Q: The target is fluoroacetyl-CoA thioesterase from Bacillota, and the site is an exposed strand with a neighbouring helix and loops. The design is an 87-residue minibinder.

Target: MDFNNIVPGITFEREYIVEETDTAAVFGNDNVPVFASPRLLSWIEGTAIGAVKPFLPEGWETVGTSFEFKHMAATPVGMKVRIVVELTEVNGKLLTFQIKGYDEVDKICEGTHGRAIIDLQKFMSRVSSKAKG

Starting binder: GRLLNLPFNPEAAPRSSLAYLKQYLVYWLKNARFGKGEPLPLDPDSPEYKEMARQLAAAKTLAEARRIFQEYYVRLRREQERRRAAQ

The predicted pose of the binder on its target:
């Protein structure tokens, strides 16, 4: 399979609104009602997935392989968060993104995120053999 | 948290559906950037966009929708590159 249209320089962004279900209080930090780092990570992944989604035919996906970023400012419920990813390196099926995030006041995160392009059927076959074995 | 600025109703269609993909491909064309933040030269009033939109609306499979998208995307990238080279 050939993914020639997935090239460095693609930049993509998504905008979200922080809701009560996105807070650290929901992720087990009970008295901390601000935007949670695990949710930020999920929005980073979703943005990177979306950046390359048009170029992946049926049966092909990306999966996360690495994360290195700082979450450097708190965001209250109700505020918008903008996630920006830039594809900076393509090495075969391995993709590297630079990531940045902003709320309405601050830059709230930056770092890198790695993803691998996978044949879903082959990927799940390997994963399933672990459960059997 | 809800994703903003999407031209689709997530309650109306699963994310794997043809209807979702059609809307997502248009959203992607508007949101993608290249190089130093340059958008694709998308013009919704152009005959080329209107024809792509008509073909996409008529598409009956995920593969067909992606093919229509891909052909239009390549056209826009070539136009973007031509404009860059003229500067």
């Amino acid at each position: 399979m050939d993914f020639n249209n997935i090239v460095p320089g693609i930049t993509f962004e998504r905008e979200y609104i922080v809701e009560e279900t996105d807070t650290a209080a929901v992720f087990g930090n009970d008295n901390v009602p601000v935007f949670a780092s695990p949710r930020l990570l999920s929005w980073i992944e979703g943005t990177a997935i979306g950046a390359v989604k048009p170029f992946l035919p049926e049966g092909w996906e990306t999966v996360g392989t690495s994360f290195e970023f700082k979450h450097m400012a708190a965001t209250p419920v109700g505020m918008k968060v903008r996630i920006v990813v830039e594809l900076t390196e393509v090495n075969g099926k391995l993709l590297t993104f630079q990531i940045k995030g902003y709320d309405e006041v601050d830059k709230i995160c930056e770092g890198t995120h790695g993803r691998a392009i996978i044949d879903l059927q082959k990927f799940m076959s390997r994963v399933s053999s672990k459960a059997k074995g | 948290g809800r994703l903003l600025n999407l031209p689709f109703n997530p309650e109306a269609a699963p994310r794997s559906s043809l209807a979702y993909l059609k809307q997502y491909l248009v959203y992607w064309l508007k949101n993608a950037r290249f190089g130093k933040g340059e958008p694709l030269p998308l013009d919704p009033d152009s005959p080329e966009y209107k024809e792509m939109a008509r073909q996409l609306a008529a598409a009956k499979t995920l593969a067909e929708a992606r093919r229509i998208f891909q052909e239009y995307y390549v056209r826009l990238r070539r136009e973007q590159e031509r404009r860059r080279a003229a500067q």

How do they meet?

A: Every structure and outcome here is a prediction, with no binding measurement behind it. The binder's N-terminal loop and R33 pair with the backbone of the target strand. Binder Y24, W28 and F69 cover a patch around target F12, P54 and F55, while binder R66 forms a salt bridge with target E58.

Q: The starting design is the incumbent, the best so far. What does the first trial, F34->D/R66->T, do?

A: It is predicted to be harmful. Binder F34 rests against target I10, a hydrophobic contact that aspartate loses. The short T66 gives up arginine's salt bridge to target E58 and its hydrogen bond to the L56 backbone. Either loss could be responsible.

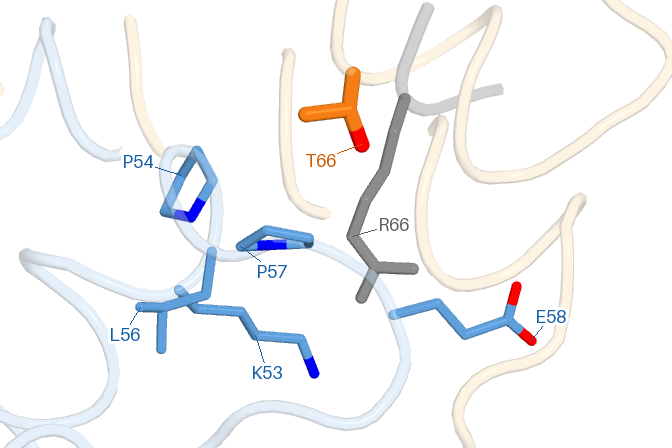
Binder R66->T, old side chain gray and new orange, with target P54, L56, P57 and E58 in blue. Only one of the repeated predictions is pictured each time, with dashes for its possible hydrogen bonds; the text goes by what most predictions agree on, which may be fewer bonds.

Q: What about G1->R/R33->S/R66->Y?

A: This too is predicted to be harmful. R1 loses glycine's backbone hydrogen bonds to target E19 and D22, S33 keeps only the backbone bond to target T11, and Y66 trades arginine's contacts for target P54. The binder shifts, and its N-terminal loop unpairs from target E15 and I17.

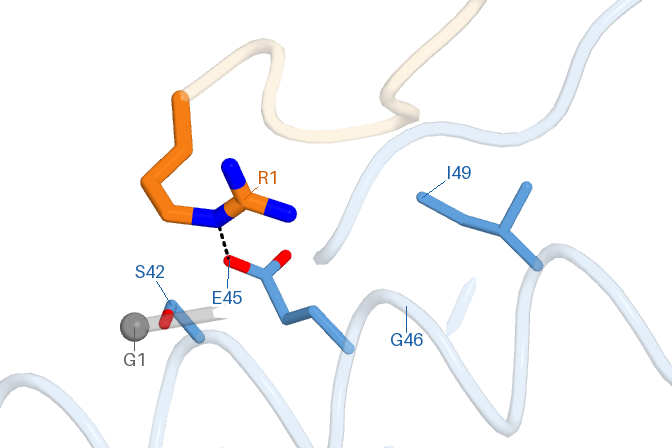
Binder G1->R near target S42, E45, G46 and I49, with the old binder laid onto the new pose.

Q: And F69->M/Y73->F?

A: The pair is predicted to be harmless, with no real change, so the incumbent stays. M69 still covers target P54 and F55, while F73 keeps target F55 and exchanges N5 for I10. Binder W28 loses its hydrogen bond to target G50. Both mutated positions seem to tolerate another sizeable hydrophobic residue.

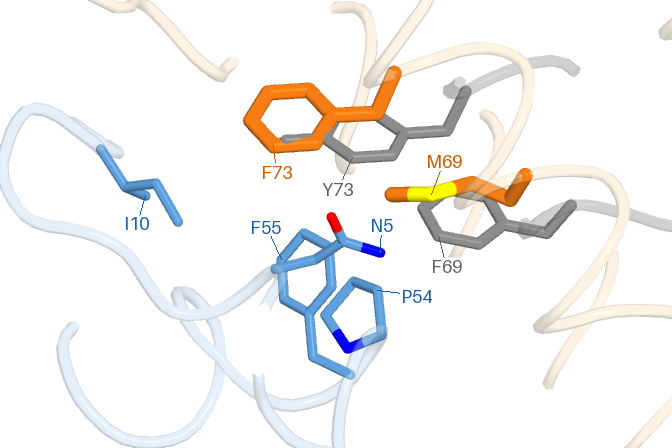
Binder F69->M/Y73->F beside target N5, I10, P54 and F55.

Q: How does N31->W/R66->I/Q70->T fare?

A: It is predicted to be very harmful, and the binder can no longer be placed reliably. Tryptophan may be too bulky where N31 meets target F12, and isoleucine cannot supply R66's salt bridge. Binder Q70 only grazes target N5 and F55 to begin with.

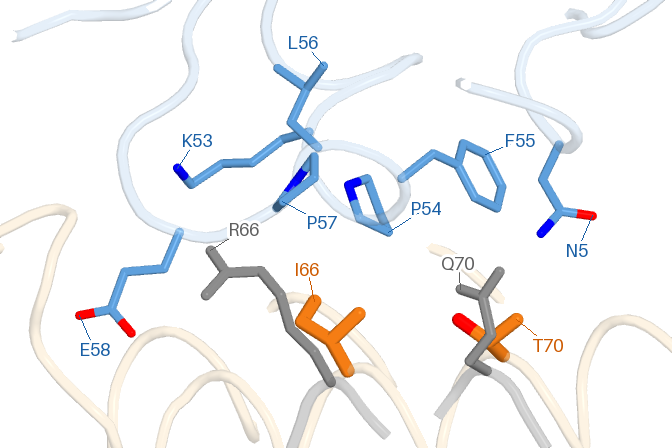
Binder R66->I/Q70->T with target N5 and the stretch from K53 to E58.

Q: What happens with W28->L/R33->Y?

A: These mutations are predicted to be very harmful, leaving the binding position uncertain. Binder W28 lies against target F12, A51, P54 and F55 and hydrogen-bonds to the G50 and A51 backbone. Leucine lacks both the broad ring and its NH, a plausible cause, though replacing binder R33 beside target T11 may contribute.

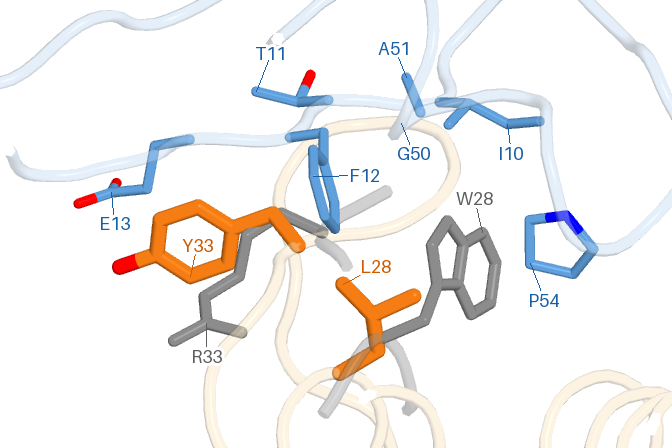
Binder W28->L/R33->Y laid onto the earlier pose, near target T11, F12, G50, A51 and P54.

Q: What of L3->V/V74->E?

A: Again the prediction is very harmful, with no dependable arrangement of the complex. Binder L3 nestles against target R14 and Y16, where valine may fit less well. V74 has no steady target contact, so any effect of glutamate there might come through the binder's own fold.

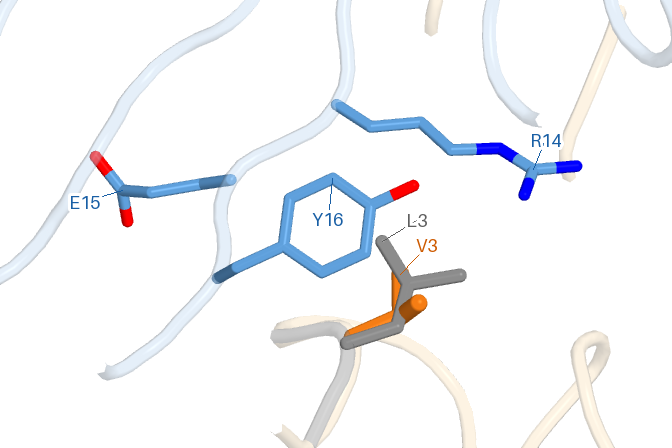
Binder L3->V beside target R14, E15 and Y16.

Q: How about R2->K/Y24->S/R33->M?

A: The combination is predicted to be very harmful, and its contacts are too uncertain to read. Binder Y24 hydrogen-bonds to target R14 and the G50 backbone while covering K53 and P54, a span serine cannot match. The mutations also replace the arginines at target E19 and T11, so the blame cannot be separated.

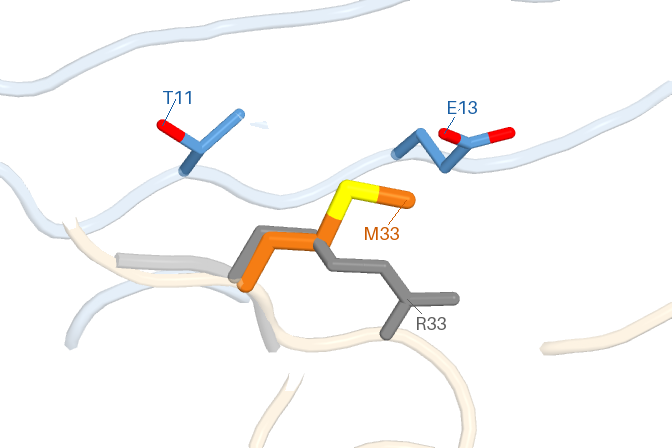
Binder R33->M with target T11 and E13.

Q: What does N31->Q/L62->R do?

A: It is predicted to be helpful and becomes the incumbent. Q31 keeps asparagine's contact with target F12. R62 lies along target E58 as leucine does, but adds a salt bridge. Matching that negative charge is a plausible gain, although the longer glutamine may share the credit.

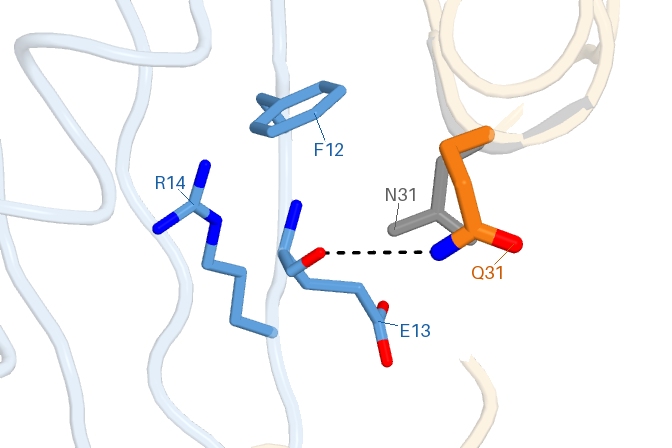
Binder N31->Q next to target F12, E13 and R14.

Q: From that incumbent, what about L25->K/R33->M?

A: This pair is predicted to be very harmful, and no trustworthy placement emerges. Binder L25 touches the nonpolar ring of target P54, where lysine may have to partly bury a charge. Methionine also removes a positive charge from the binder strand beside target T11.

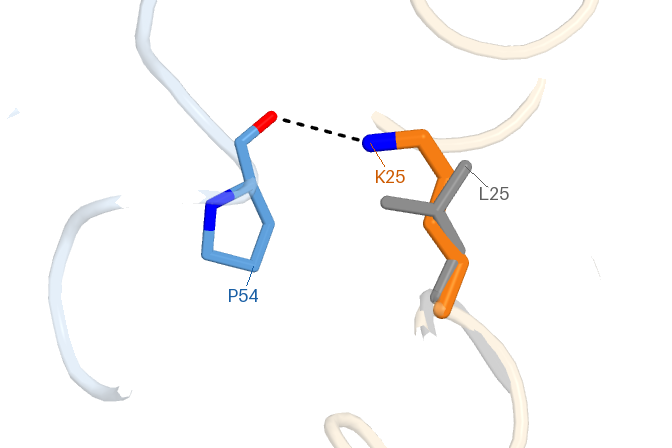
Binder L25->K beside target P54.

Q: And R33->E/R62->A?

A: Together they are predicted to be harmful. E33 keeps the backbone pairing with target T11 but brings a like charge close to target E13, and A62 loses the salt bridge to target E58. Binder F34 also leaves target I10 for G9. New backbone hydrogen bonds nearby apparently fail to compensate.

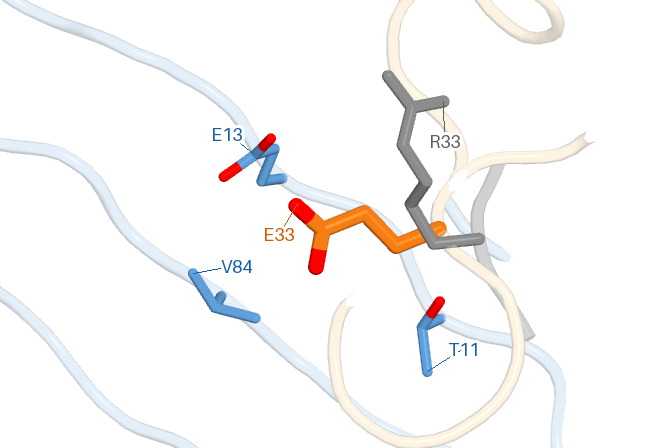
Binder R33->E with target T11, E13 and V84.

Q: What comes of F8->E/A32->V/R33->K?

A: The trio is predicted to be helpful, and all three enter the incumbent. K33 preserves the backbone bond to target T11 without arginine's side-chain contact. V32 brushes target I10 as well as T11 and F12, and binder position 8 has no steady contact before or after. These small differences do not clearly explain the gain.

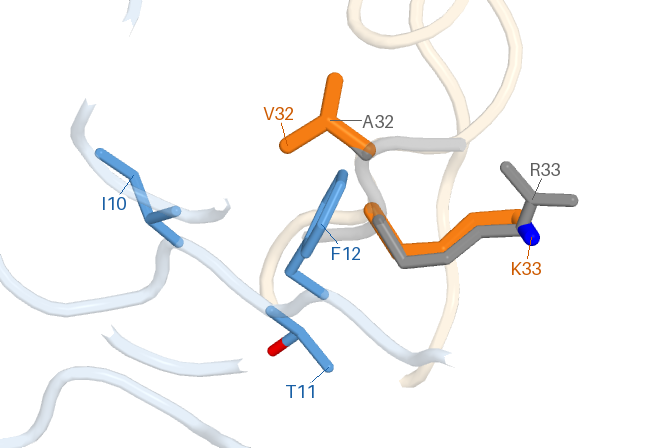
Binder A32->V/R33->K along target I10, T11 and F12.

Q: How does V32->A/R62->E compare?

A: It is predicted to be harmful. E62 replaces a salt bridge to target E58 with a like charge, and binder R66 loses its own bridge to that glutamate. Repulsion is the likely reading, though A32 also gives up a light touch on target I10.

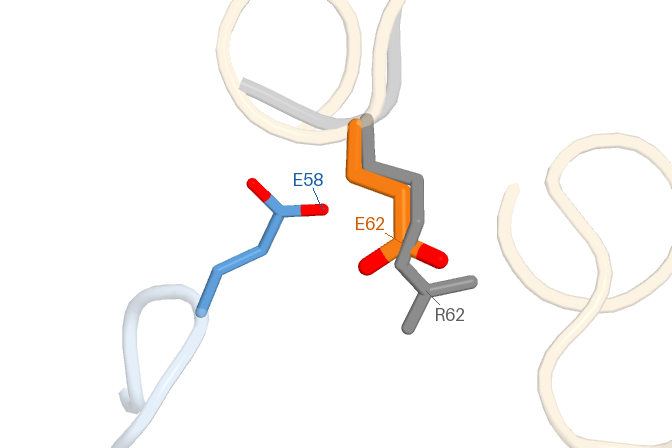
Binder R62->E beside target E58.

Q: What about the trial with L6->G/F34->Y/R77->V?

A: That one is predicted to be harmful. G6 loses leucine's contact with target R14 and may loosen the loop, while V77 loses a faint contact with target V7. Y34 reaches target V7 and G9 as well as I10, and binder K33 gains a salt bridge to target E13, so added contacts alone do not ensure a better design.

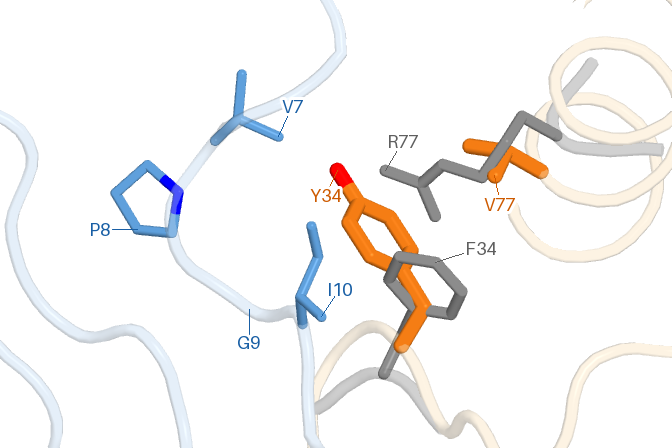
Binder F34->Y/R77->V near target V7, P8, G9 and I10.

Q: What is the effect of R2->S/R66->A?

A: The effect is predicted to be harmful. S2 retains the backbone bond to target I17, but A66 loses both the hold on target L56 and the salt bridge to E58. This points toward position 66, although no trial changes it alone.

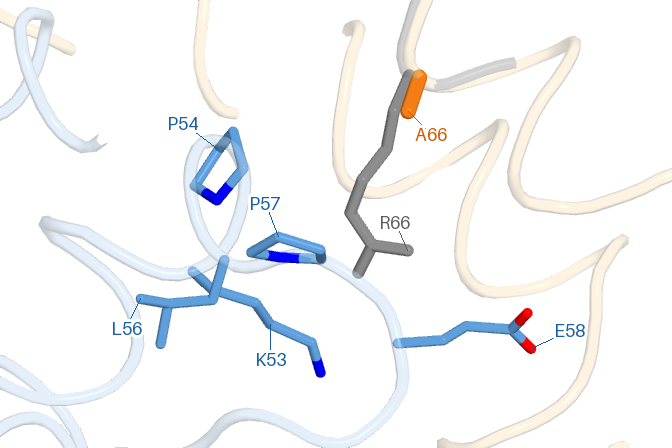
Binder R66->A with target K53, P54, L56, P57 and E58.

Q: And L3->I/V32->L?

A: Conservative as they look, they are predicted to be very harmful. I3 keeps target Y16 but loses R14, and L32 loses valine's light contacts with the target strand. Binder Y24, R66 and Y73 also shed contacts while K33 and F34 gain some. That suggests a wider readjustment, but does not fully explain so large a drop.

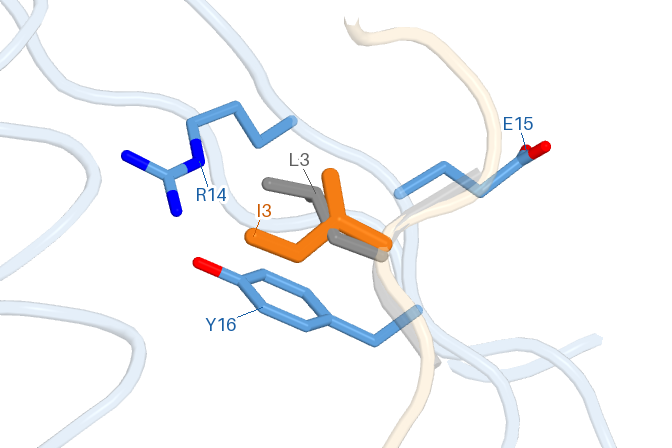
Binder L3->I beside target R14, E15 and Y16.

Q: How does R2->H/W28->S turn out?

A: It is predicted to be very harmful. H2 keeps the backbone bond to target I17. S28 touches only target P54, losing F12, F55 and the hydrogen bonds to G50 and A51. Binder V32 settles against target F12 and F55, but seems a poor substitute for the tryptophan ring.

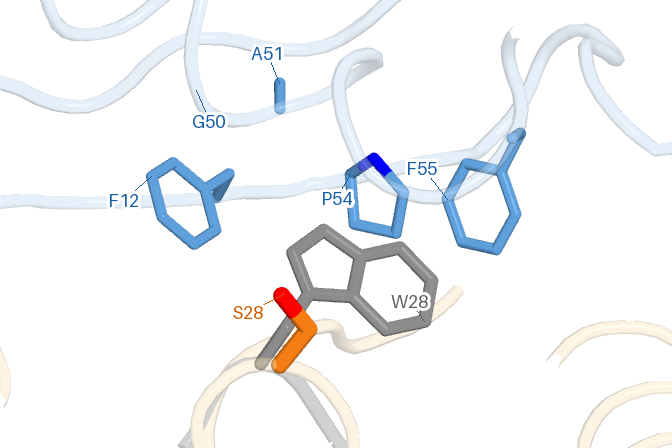
Binder W28->S among target F12, G50, A51, P54 and F55.

Q: What does L3->V/L4->V/V32->A give?

A: Shortening all three is predicted to be harmful. V3 still meets target R14 and Y16. V4 keeps its backbone bond to target E15 but no longer reaches Y16 or K80, and A32 loses target I10. Reduced coverage of the strand may be the cost, despite extra contacts from binder F34.

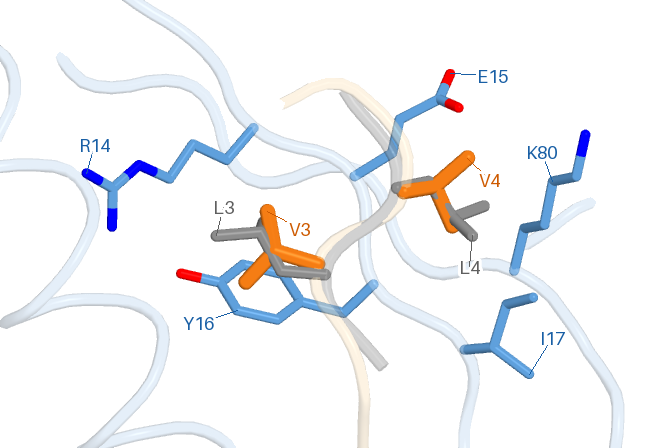
Binder L3->V/L4->V with target R14, E15, Y16, I17 and K80.

Q: What about N5->Y/K33->N?

A: The prediction is that they are harmful. Y5 stays against target E15 but loses asparagine's hydrogen bond to that backbone and its contact with target R14. N33 keeps the pairing with target T11 and adds side-chain contact, so the visible losses lie at binder position 5, though lysine's charge may matter too.

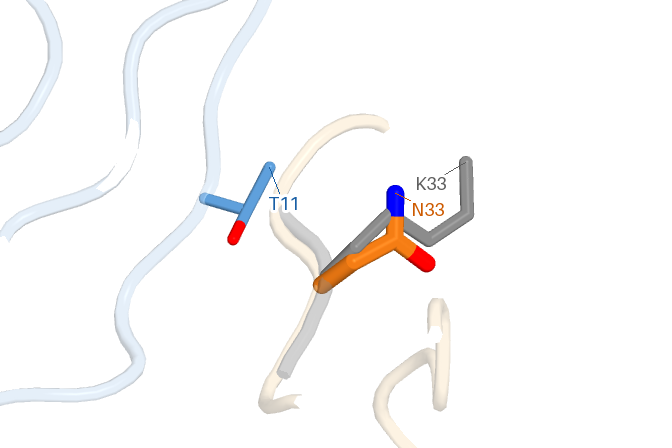
Binder K33->N beside target T11.

Q: And L25->M/F34->L/Q70->I?

A: This set is predicted to be helpful and becomes the incumbent. M25 keeps a nonpolar contact with target P54, L34 touches target G9 as well as I10, and I70 skims target F55 as well as N5. Binder R66 moves its hydrogen bond from the target's L56 backbone to F55, and binder Y73 gains one to the target's N5 backbone. Binder R62 loses its salt bridge. A better hydrophobic fit may outweigh that loss, but no single mutation can be credited.

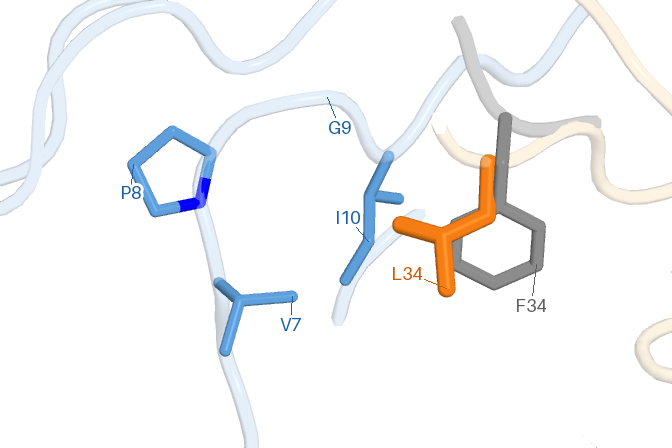
Binder F34->L near target V7, P8, G9 and I10.

Q: Which design is best overall?

A: This incumbent, which is predicted to be far better than the start. It carries F8->E/L25->M/N31->Q/A32->V/R33->K/F34->L/L62->R/Q70->I.

Final binder: GRLLNLPENPEAAPRSSLAYLKQYMVYWLKQVKLGKGEPLPLDPDSPEYKEMARQLAAAKTRAEARRIFIEYYVRLRREQERRRAAQ

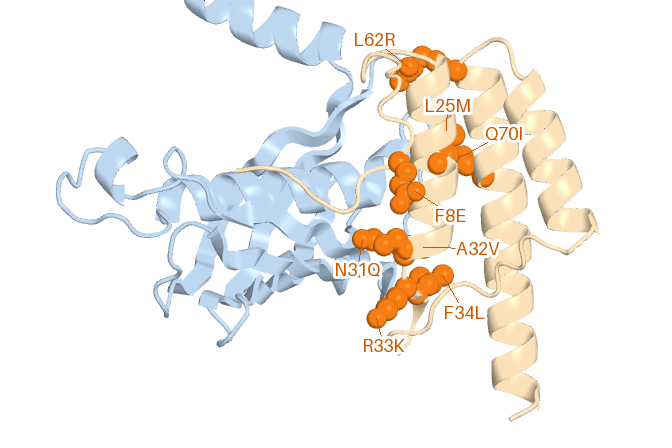
The final complex, target pale blue and binder pale orange, with side chains that differ from the start as orange spheres.

Q: What does this target want from a binder?

A: Since the mutations come in groups, the preferences are inferred. At the centre, the predictions favor binder W28 and Y24, aromatic residues that cover the surface around target P54 while hydrogen-bonding to the helix backbone. Around them they favor hydrophobic side chains at binder positions 25, 34, 69 and 73, with some latitude at the last two.

Along the target strand, they favor backbone pairing through binder positions 2, 4 and 33, supported by L3, L4, N5, Q31, V32 and K33. Near target E58, they favor arginine at binder positions 62 and 66, the latter also reaching the target backbone.

They disfavor small replacements for binder Y24 or W28, beta-branched residues at 3 and 4, charges at 25 or 34, losing R66, and acidic residues facing target E13 or E58.